Side-chain replacements in an antibody Fv against a jacalin-type lectin domain

The target was a jacalin-type lectin domain-containing protein from an unclassified Acidobacteriota bacterium, possibly just one domain of it: MQAQHHVPAATILSNWSDDPWTNGVQVDRMEDMEKLVVRTWNSIYEITIIEGRSGEILVRGGQFFPELTPARLTGATIGGCFCKMRGIYTGFRMEINANGQRTVTTPVRSIGILA

The starting binder was an antibody Fv with these heavy and light chains: VH: QVQLQESGPGLVKPSETLSLTCTVSGGSISNEDVSWGWIRQPPGKGLEWIGSIYSDGYTYYNPSLKSRVTISVDTSKNQFSLKMNSMTAADTAVYYCARLEFIISSTVEYFATPAIDYWGQGTLVTVSS VL: QSALTQPPSVSGAPGQRVAISCTGSSANIGIVLIVHWYQQLPRTAPKLLIYGSSNRPSGVPDRFSGSQSGTSASLVITGLQPEDEADYFCQSVDFVAEAQVFGTGTKVTVL

A model of the two together, with the target as the first chain:
């Protein structure tokens, strides 16, 4: 089977229960004011963690956030079928809520944590 | 008590577009904690999820159907709708509208998957010339 | 064909125990891929019976129970009653299909 996925393969997903997820981050485990640069298929997002447990962030990037915007990260999602709460993972989309409006990005390609 | 009611034609000609509406009563469609979906069931067969929409207009579609499906919401009428292009006999089914809520696992991990907590009564759509 | 396989039918006399399997794969059933169950009485819409693998919504009798292990889930009906005669469907997410998926369905017949 030729398997070209933007979403982790089934074998990778079964390993989620046994091992730490290695291709992403949980913002609920990050320190306040830590910063991320997230590249999706079509955009780059800058994210600052405000309160990780609640998913409160500042986000700028892509067409949806031309200016630094207070928002809430819901998590990593597959087309509304699954959500890893507060996560950002390669192969998954980011779901971000700001001003009562849901934004779902194209799949995440890379994640950088800024020092 | 939330109730969902499908409305639309029961007969559609091959190659034409199905248009269905779901009216929500006993609650607001603008509930930010849920999504609104369409599921179908061919006679005597199993269930297939077509797609879902949030009240802010964001949609999710079954990839197998995405090219010919559009779901929309009208919050002022407390309604959401389904359009499905290029109907064939294989699309003959009972069509249900539904409310979906993410079920969060709180014991091990913060994973959420959708469950359908309210279903409409269903409407049979037959595709025939 | 569906990614979640159920037996086409099971039967039992009133008071007996029946079990309905839902067999999947690591793409659709597992510790993070939680199964929900629906009951569809004749000529009616489905209704939520079990959510989150094993939880009963209000109004569902405690003779219905669910469990999940490995890549399979199970619905058990103890003390089978005539009103339990219905179709039963499991549901999960399939990460390969990127869709919600339902089981093939099981008709429970009360003898």
């Amino acid at each position: 089977m030729q398997a070209q996925h933007h979403v982790p393969a089934a074998t990778i997903l079964s390993n989620w229960s046994d091992d730490p997820w290695t291709n992403g981050v949980q913002v609920d485990r990050m320190e306040d004011m830590e910063k991320l640069v997230v590249r999706t298929w079509n955009s780059i997002y800058e994210i600052t963690i405000i309160e990780g447990r609640s998913g409160e962030i500042l986000v700028r990037g892509g067409q949806f956030f031309p200016e630094l915007t207070p928002a809430r990260l819901t998590g990593a999602t597959i087309g509304g079928c699954f959500c890893k709460m507060r996560g950002i993972y390669t192969g998954f989309r980011m779901e971000i809520n700001a001003n009562g409006q849901r934004t779902v990005t194209t799949p995440v390609r890379s994640i950088g944590i800024l020092a | 008590q939330v109730q969902l009611q499908e409305s639309g034609p029961g007969l559609v000609k091959p190659s034409e577009t199905l248009s269905l509406t779901c009216t929500v009563s006993g609650g607001s469609i603008s509930n930010e904690d849920v999504s609104w979906g369409w599921i179908r069931q061919p006679p005597g067969k199993g269930l297939e999820w077509i797609g879902s929409i949030y009240s802010d207009g964001y949609t999710y579609y079954n990839p197998s159907l995405k090219s010919r499906v559009t779901i929309s919401v009208d919050t002022s009428k407390n309604q959401f709708s389904l359009k499905m292009n290029s109907m064939t006999a294989a699309d003959t089914a009972v069509y249900y509208c539904a409310r979906l809520e993410f079920i969060i696992s709180s014991t091990v991990e913060y994973f959420a998957t959708p469950a359908i907590d309210y279903w409409g009564q269903g409407t049979l759509v037959t595709v025939s010339s | 064909q569906s990614a979640l396989t159920q037996p086409p039918s099971v039967s039992g006399a009133p008071g007996q125990r029946v079990a309905i399997s839902c067999t999947g794969s690591s793409a659709n059933i597992g510790i993070v891929l939680i199964v929900h169950w629906y009951q569809q009485l004749p000529r009616t819409a489905p209704k939520l019976l079990i959510y989150g693998s094993s939880n009963r919504p209000s109004g569902v009798p405690d003779r219905f129970s669910g469990s999940q292990s490995g890549t399979s889930a199970s619905l058990v009906i103890t003390g089978l009653q005539p009103e339990d005669e219905a179709d039963y469907f499991c549901q999960s997410v399939d990460f390969v299909a990127e869709a919600q998926v339902f089981g093939t369905g099981t008709k429970v017949t009360v003898l």

The site lay mainly on the target's strands. Heavy CDR-H3 ran along target C81 to M85, with backbone hydrogen bonds to C83 and M85, while heavy CDR-H2 gathered around target R102 and V104. The light chain covered a hydrophobic patch that included target I78 and F82. Residues are numbered sequentially along each chain, not by an antibody convention.

All structures and effects described here were computed rather than measured. Each mutant was made from, and compared with, the best design so far, called the parent sequence.

The first mutant combined heavy Y54Q and heavy T113R, and it appeared in the model to impair binding severely. In the parent sequence, heavy Y54 lay against target R102 and heavy T113 against target F82. A long, charged arginine may have fitted poorly beside that phenylalanine, but the mutant had no reliable pose in which to check.

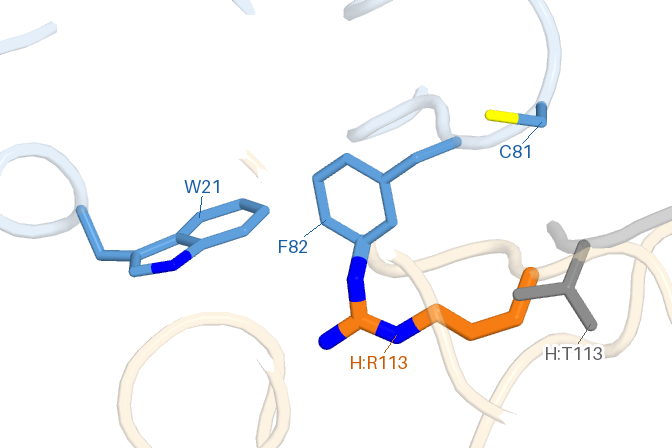
Heavy T113R with target W21, C81 and F82; in the close-ups the old side chain is gray, the new one orange and the target's residues blue. Dashes in these pictures mark polar contacts in a single prediction; the discussion ignores those that don't recur across predictions.

With heavy A112M and light S26Y, predicted binding fell below that of the parent sequence. The methionine kept the backbone hydrogen bond to target C83 and added packing on C83 and M85, while the tyrosine newly reached target D18, D19 and P20. However, heavy D56 lost its hydrogen bond to the target R102 backbone, and light L33 left target F82. These losses may have outweighed the additions.

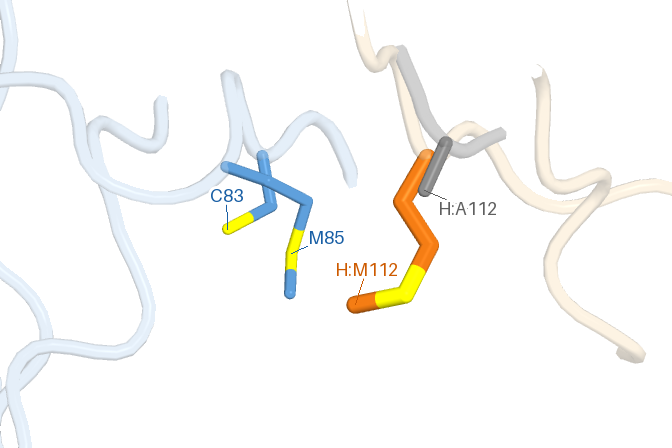
Heavy A112M with target C83 and M85.

For predicted binding, heavy Y54R with light V93A was detrimental. The arginine formed a salt bridge with target E95 but also brought positive charge close to target R102, which may have offset it. The smaller alanine still touched target C81, though light V32 lost contact with target F82.

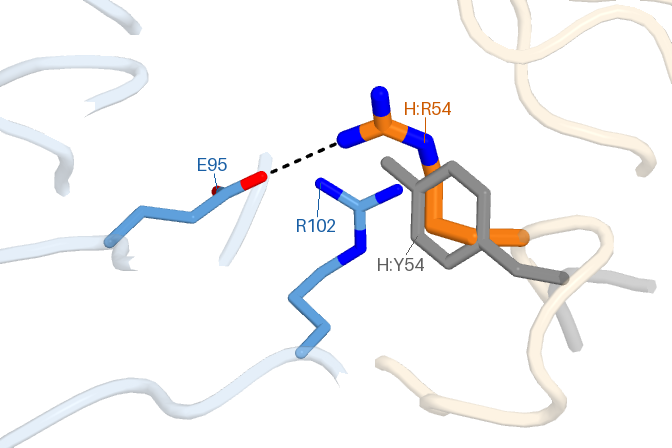
Heavy Y54R with target E95 and R102.

Carrying heavy Y54Q and light S26L, the binder was expected to bind less well than the parent sequence. The glutamine still rested on target R102, and the leucine, like the serine, made no lasting contact. The pose shifted, and backbone hydrogen bonds to target C83, M85 and R102 disappeared. Such bonds hold a loop in register, so their loss was a plausible cause.

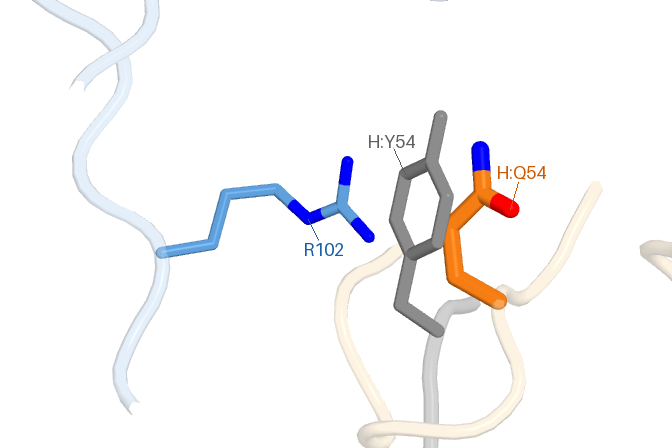
Heavy Y54Q with target R102.

The next mutant paired heavy Y54T with light S26T and appeared to weaken modeled binding. The heavy-chain threonine touched target R102, while the light-chain one stayed off the target. In a shifted pose, light E98 gained a salt bridge with target R93 and light L33 left target F82. Threonine offers arginine less surface than tyrosine does, which may have contributed.

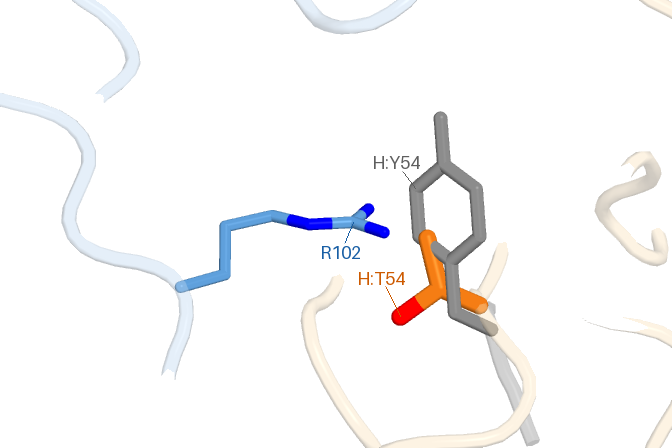
Heavy Y54T with target R102, the old binder laid onto the new pose.

For heavy F111M with light V93I, the prediction was rough parity with the parent sequence, which was retained. The methionine kept the phenylalanine's contacts with target W21 and F82 but not K84. The isoleucine extended from target C81 to F82, while light V32 lost F82. These hydrophobic exchanges suggested that heavy position 111 did not require a ring.

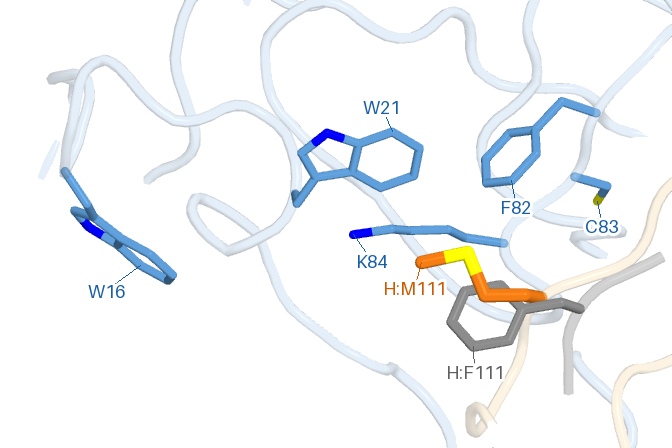
Heavy F111M with target W16, W21, F82, C83 and K84.

Together, heavy Y54D, heavy Y110I and light F95G were highly detrimental to predicted binding. The original rings had contacted target R102, target M85 and the target W16, I78 and F82 patch, respectively. Removing all three probably cost considerable packing, but no dependable pose emerged to show which mattered.

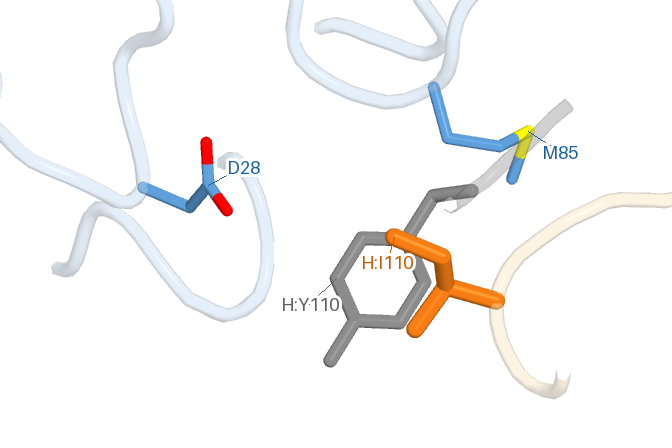
Heavy Y110I with target D28 and M85, the mutant laid onto the earlier design's pose.

With heavy Y60P, light S26D and light I31T, the binder was predicted to be greatly impaired, and its placement was uncertain. Of the original residues, only heavy Y60 had steadily touched the target, at G79 and G80. Glycines leave room for a ring to lie close to the backbone. Proline would give up that fit and might distort CDR-H2.

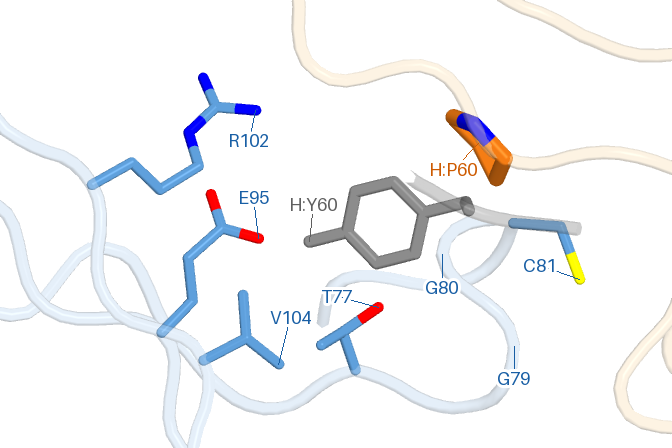
Heavy Y60P with target T77, G79, G80, C81, E95, R102 and V104.

Heavy Y58L and heavy Y110D were modeled together and appeared to enhance binding. The leucine preserved the packing on target R102 and V104. The aspartate kept the backbone bond and packing with target M85, adding a hydrogen bond to target Q26 and a salt bridge with target K84. An acid seemed well suited to this polar, partly basic edge, although its effect was not isolated. This mutant became the parent sequence.

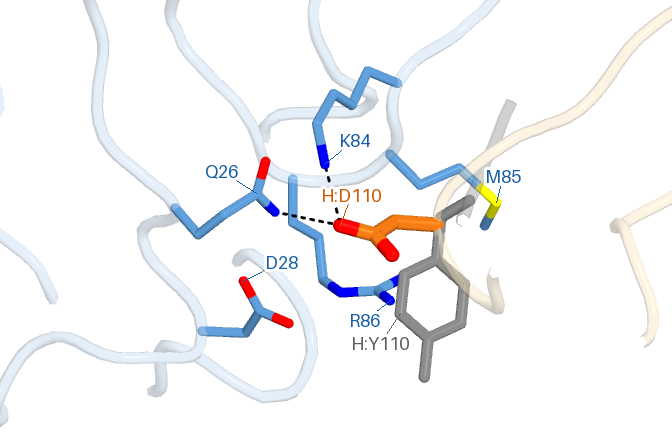
Heavy Y110D with target Q26, D28, K84, M85 and R86.

Computed binding for heavy D56K with light V93Y showed a loss against the new parent sequence. The aspartate had contacted target Q101 and R102 and bonded to the R102 backbone, whereas the lysine only grazed Q101. The tyrosine spread from target C81 onto I78 and F82. That extra packing apparently could not make up for a charge reversal beside the target's arginine.

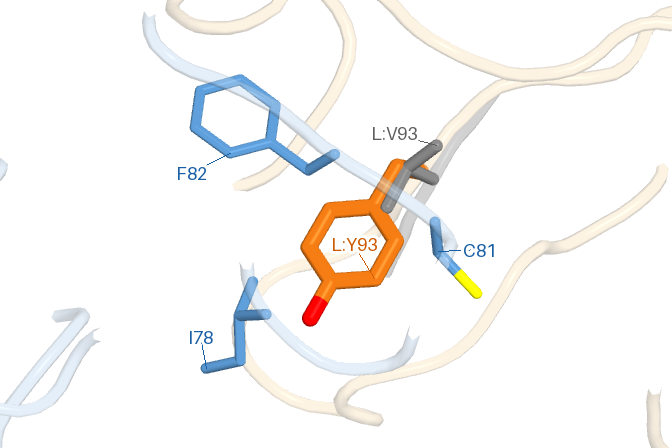
Light V93Y with target I78, C81 and F82.

Heavy Y54F, heavy D110G and heavy A115S were strongly unfavorable for predicted binding and gave no trustworthy pose. Phenylalanine retained the ring that had met target R102, and heavy A115 had had no stable contact. Glycine removed the side chain that had engaged target Q26 and K84, making it a reasonable but unproven suspect.

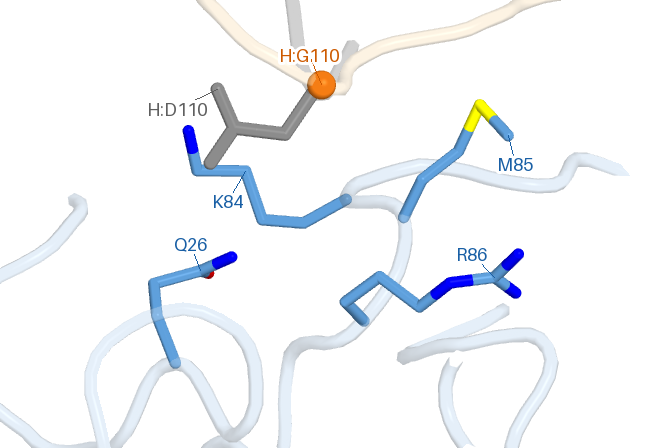
Heavy D110G with target Q26, K84, M85 and R86.

Bearing heavy Y60F and light F95R, the binder was expected to bind far less well than the parent sequence. The heavy-chain ring stayed on target G79 and G80 and also reached V104. Light F95 had covered target L13, I78 and F82, but the arginine merely brushed I78. Putting a charge into this hydrophobic patch seemed the likelier problem.

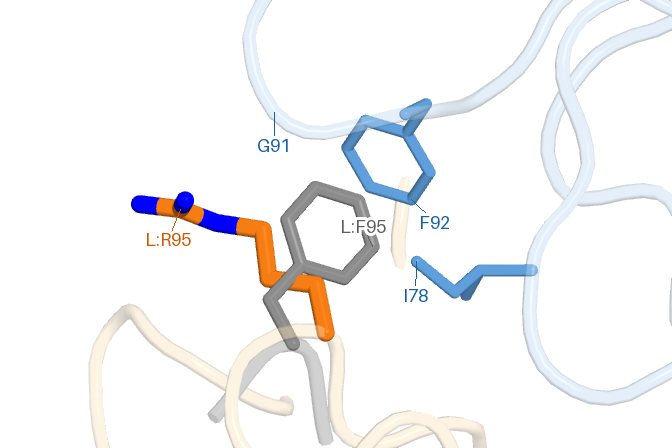
Light F95R with target I78, G91 and F92, the old binder laid onto the new pose.

Another mutant joined heavy I104F, heavy D110G and light F95I, and modeled binding dropped sharply. As the pose moved, the new phenylalanine hardly reached target M85, on which heavy I104 had rested. The glycine kept only the backbone bond to M85, and the light-chain isoleucine kept only target I78. Hydrophobicity alone did not seem to reproduce the reach of light F95.

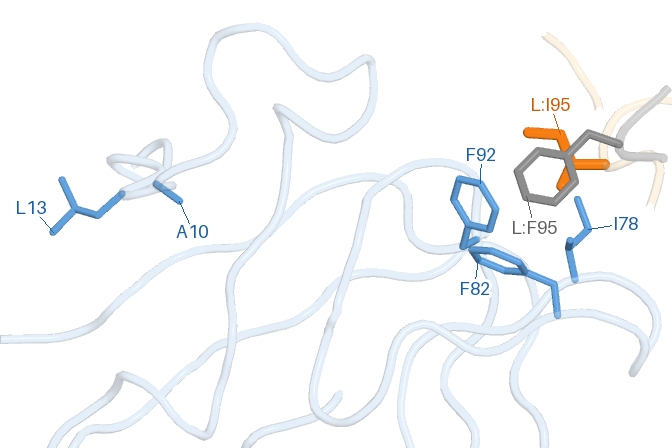
Light F95I with target A10, L13, I78, F82 and F92.

The prediction for heavy L58I with heavy F102G was a large loss relative to the parent sequence. The isoleucine made only marginal contact with target R102 and V104, and the glycine gave up the phenylalanine's packing on target C81, F82 and C83. The pose changed, and heavy D56 lost its bond to the target R102 backbone. Thinner packing in both loops probably contributed.

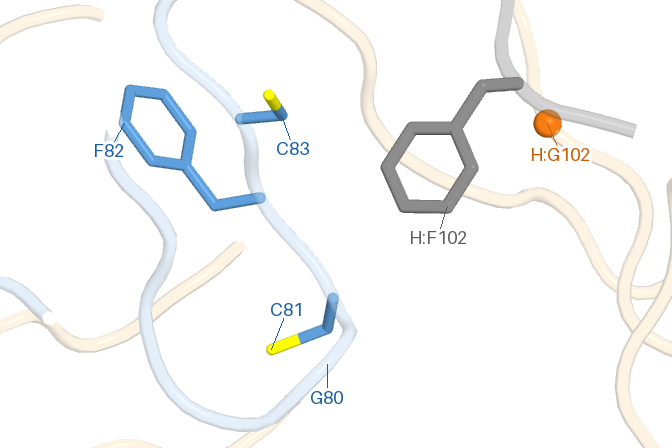
Heavy F102G with target G80, C81, F82 and C83.

For predicted binding, heavy F111V with light I31K was beneficial. The valine kept the contacts with target W21, F82 and K84, and the lysine reached target D19, where the isoleucine had had no regular partner. In a shifted pose, heavy V108 met target W21, and heavy E109 gained a salt bridge with target R29 and a backbone hydrogen bond with K84. The smaller valine may have let CDR-H3 settle, while lysine suited an acidic neighbor. Both replacements entered the parent sequence.

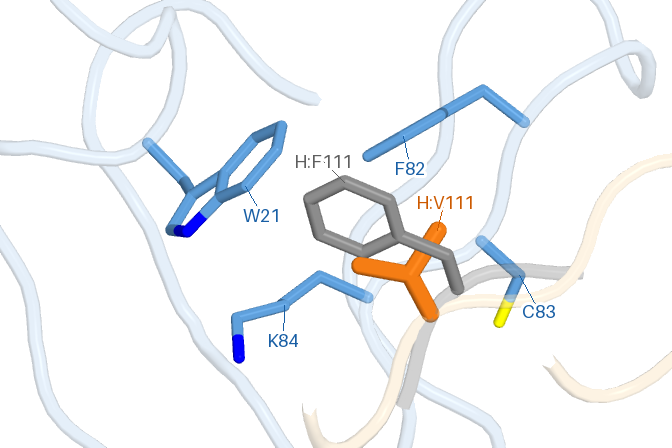
Heavy F111V with target W21, F82, C83 and K84.

Carrying heavy Y54D, light S26Y and light A27S, the binder was severely impaired in predicted binding. The aspartate exchanged packing on target R102 for a salt bridge, and neither light-chain replacement held a contact. The pose moved, and heavy E32 and D56 lost their hydrogen bonds with R102. Charge pairing apparently did not compensate for disturbing that network.

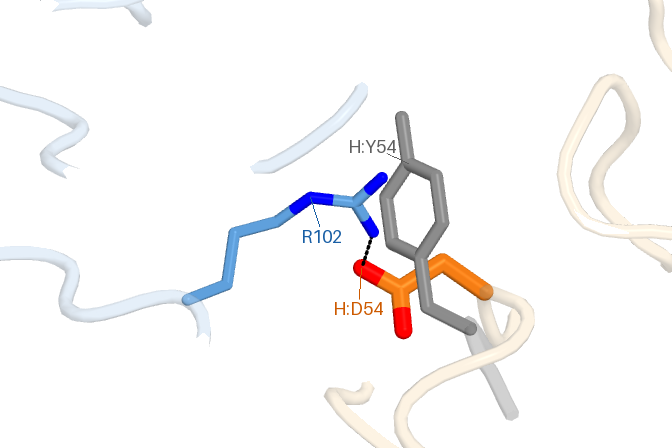
Heavy Y54D with target R102.

Heavy E32R, heavy A112K and heavy P114A together appeared to strengthen modeled binding. The arginine kept the backbone hydrogen bond with target R102 and added one to the target G100 backbone, despite the like charge nearby. The lysine kept the backbone bond to target C83 and lay along C83 and M85. Methionine had done the same in a less favorable mutant, so that packing alone did not explain the gain. The alanine added a backbone hydrogen bond with target C81, plausibly because it has the amide hydrogen that proline lacks. All three replacements were kept.

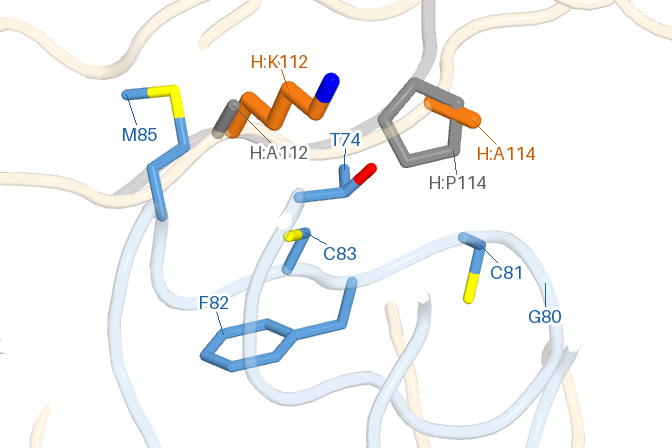
Heavy A112K and heavy P114A with target T74, G80, C81, F82, C83 and M85.

This last mutant was the best overall, with a confidently modeled interface and predicted binding far better than at the start. It carried heavy E32R, Y58L, Y110D, F111V, A112K and P114A, plus light I31K: VH: QVQLQESGPGLVKPSETLSLTCTVSGGSISNRDVSWGWIRQPPGKGLEWIGSIYSDGLTYYNPSLKSRVTISVDTSKNQFSLKMNSMTAADTAVYYCARLEFIISSTVEDVKTAAIDYWGQGTLVTVSS VL: QSALTQPPSVSGAPGQRVAISCTGSSANIGKVLIVHWYQQLPRTAPKLLIYGSSNRPSGVPDRFSGSQSGTSASLVITGLQPEDEADYFCQSVDFVAEAQVFGTGTKVTVL

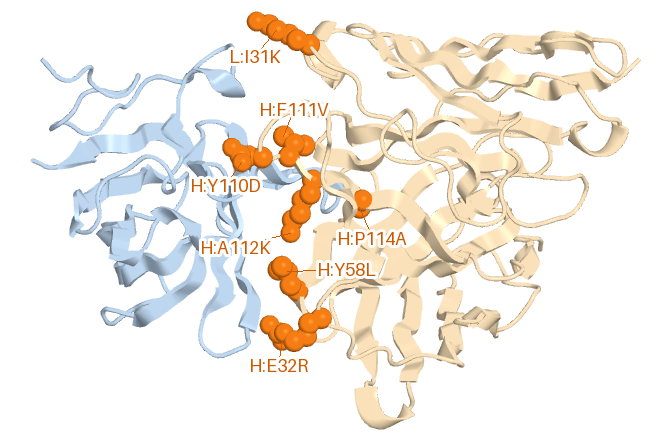
The whole final complex, with the target pale blue, the binder pale orange and side chains that differ from the start as orange spheres.

Replacements always came in groups, so single-position preferences remained inferences. The predictions favored a CDR-H3 whose backbone paired with target C81, C83 and M85 through heavy positions 114, 112 and 110, with alanine at 114 and a compact hydrophobic residue at 111. Around that core they favored complementary charges: heavy E109 and D110 near target R29, K84 and R86, light K31 by target D19, and light E98 by target R93.

At target R102, they favored heavy Y54 and L58 for packing and heavy D56 for polar contacts. Rings at heavy 60, heavy 102 and light 95 suited target G79 and G80, target C81, and target I78 and F82, respectively. Best avoided, on these predictions, were glycine at heavy 102 or 110, proline at heavy 60, lysine at heavy 56, arginine at heavy 113, replacement of heavy Y54 or light F95, and added contacts that came at the expense of backbone hydrogen bonds.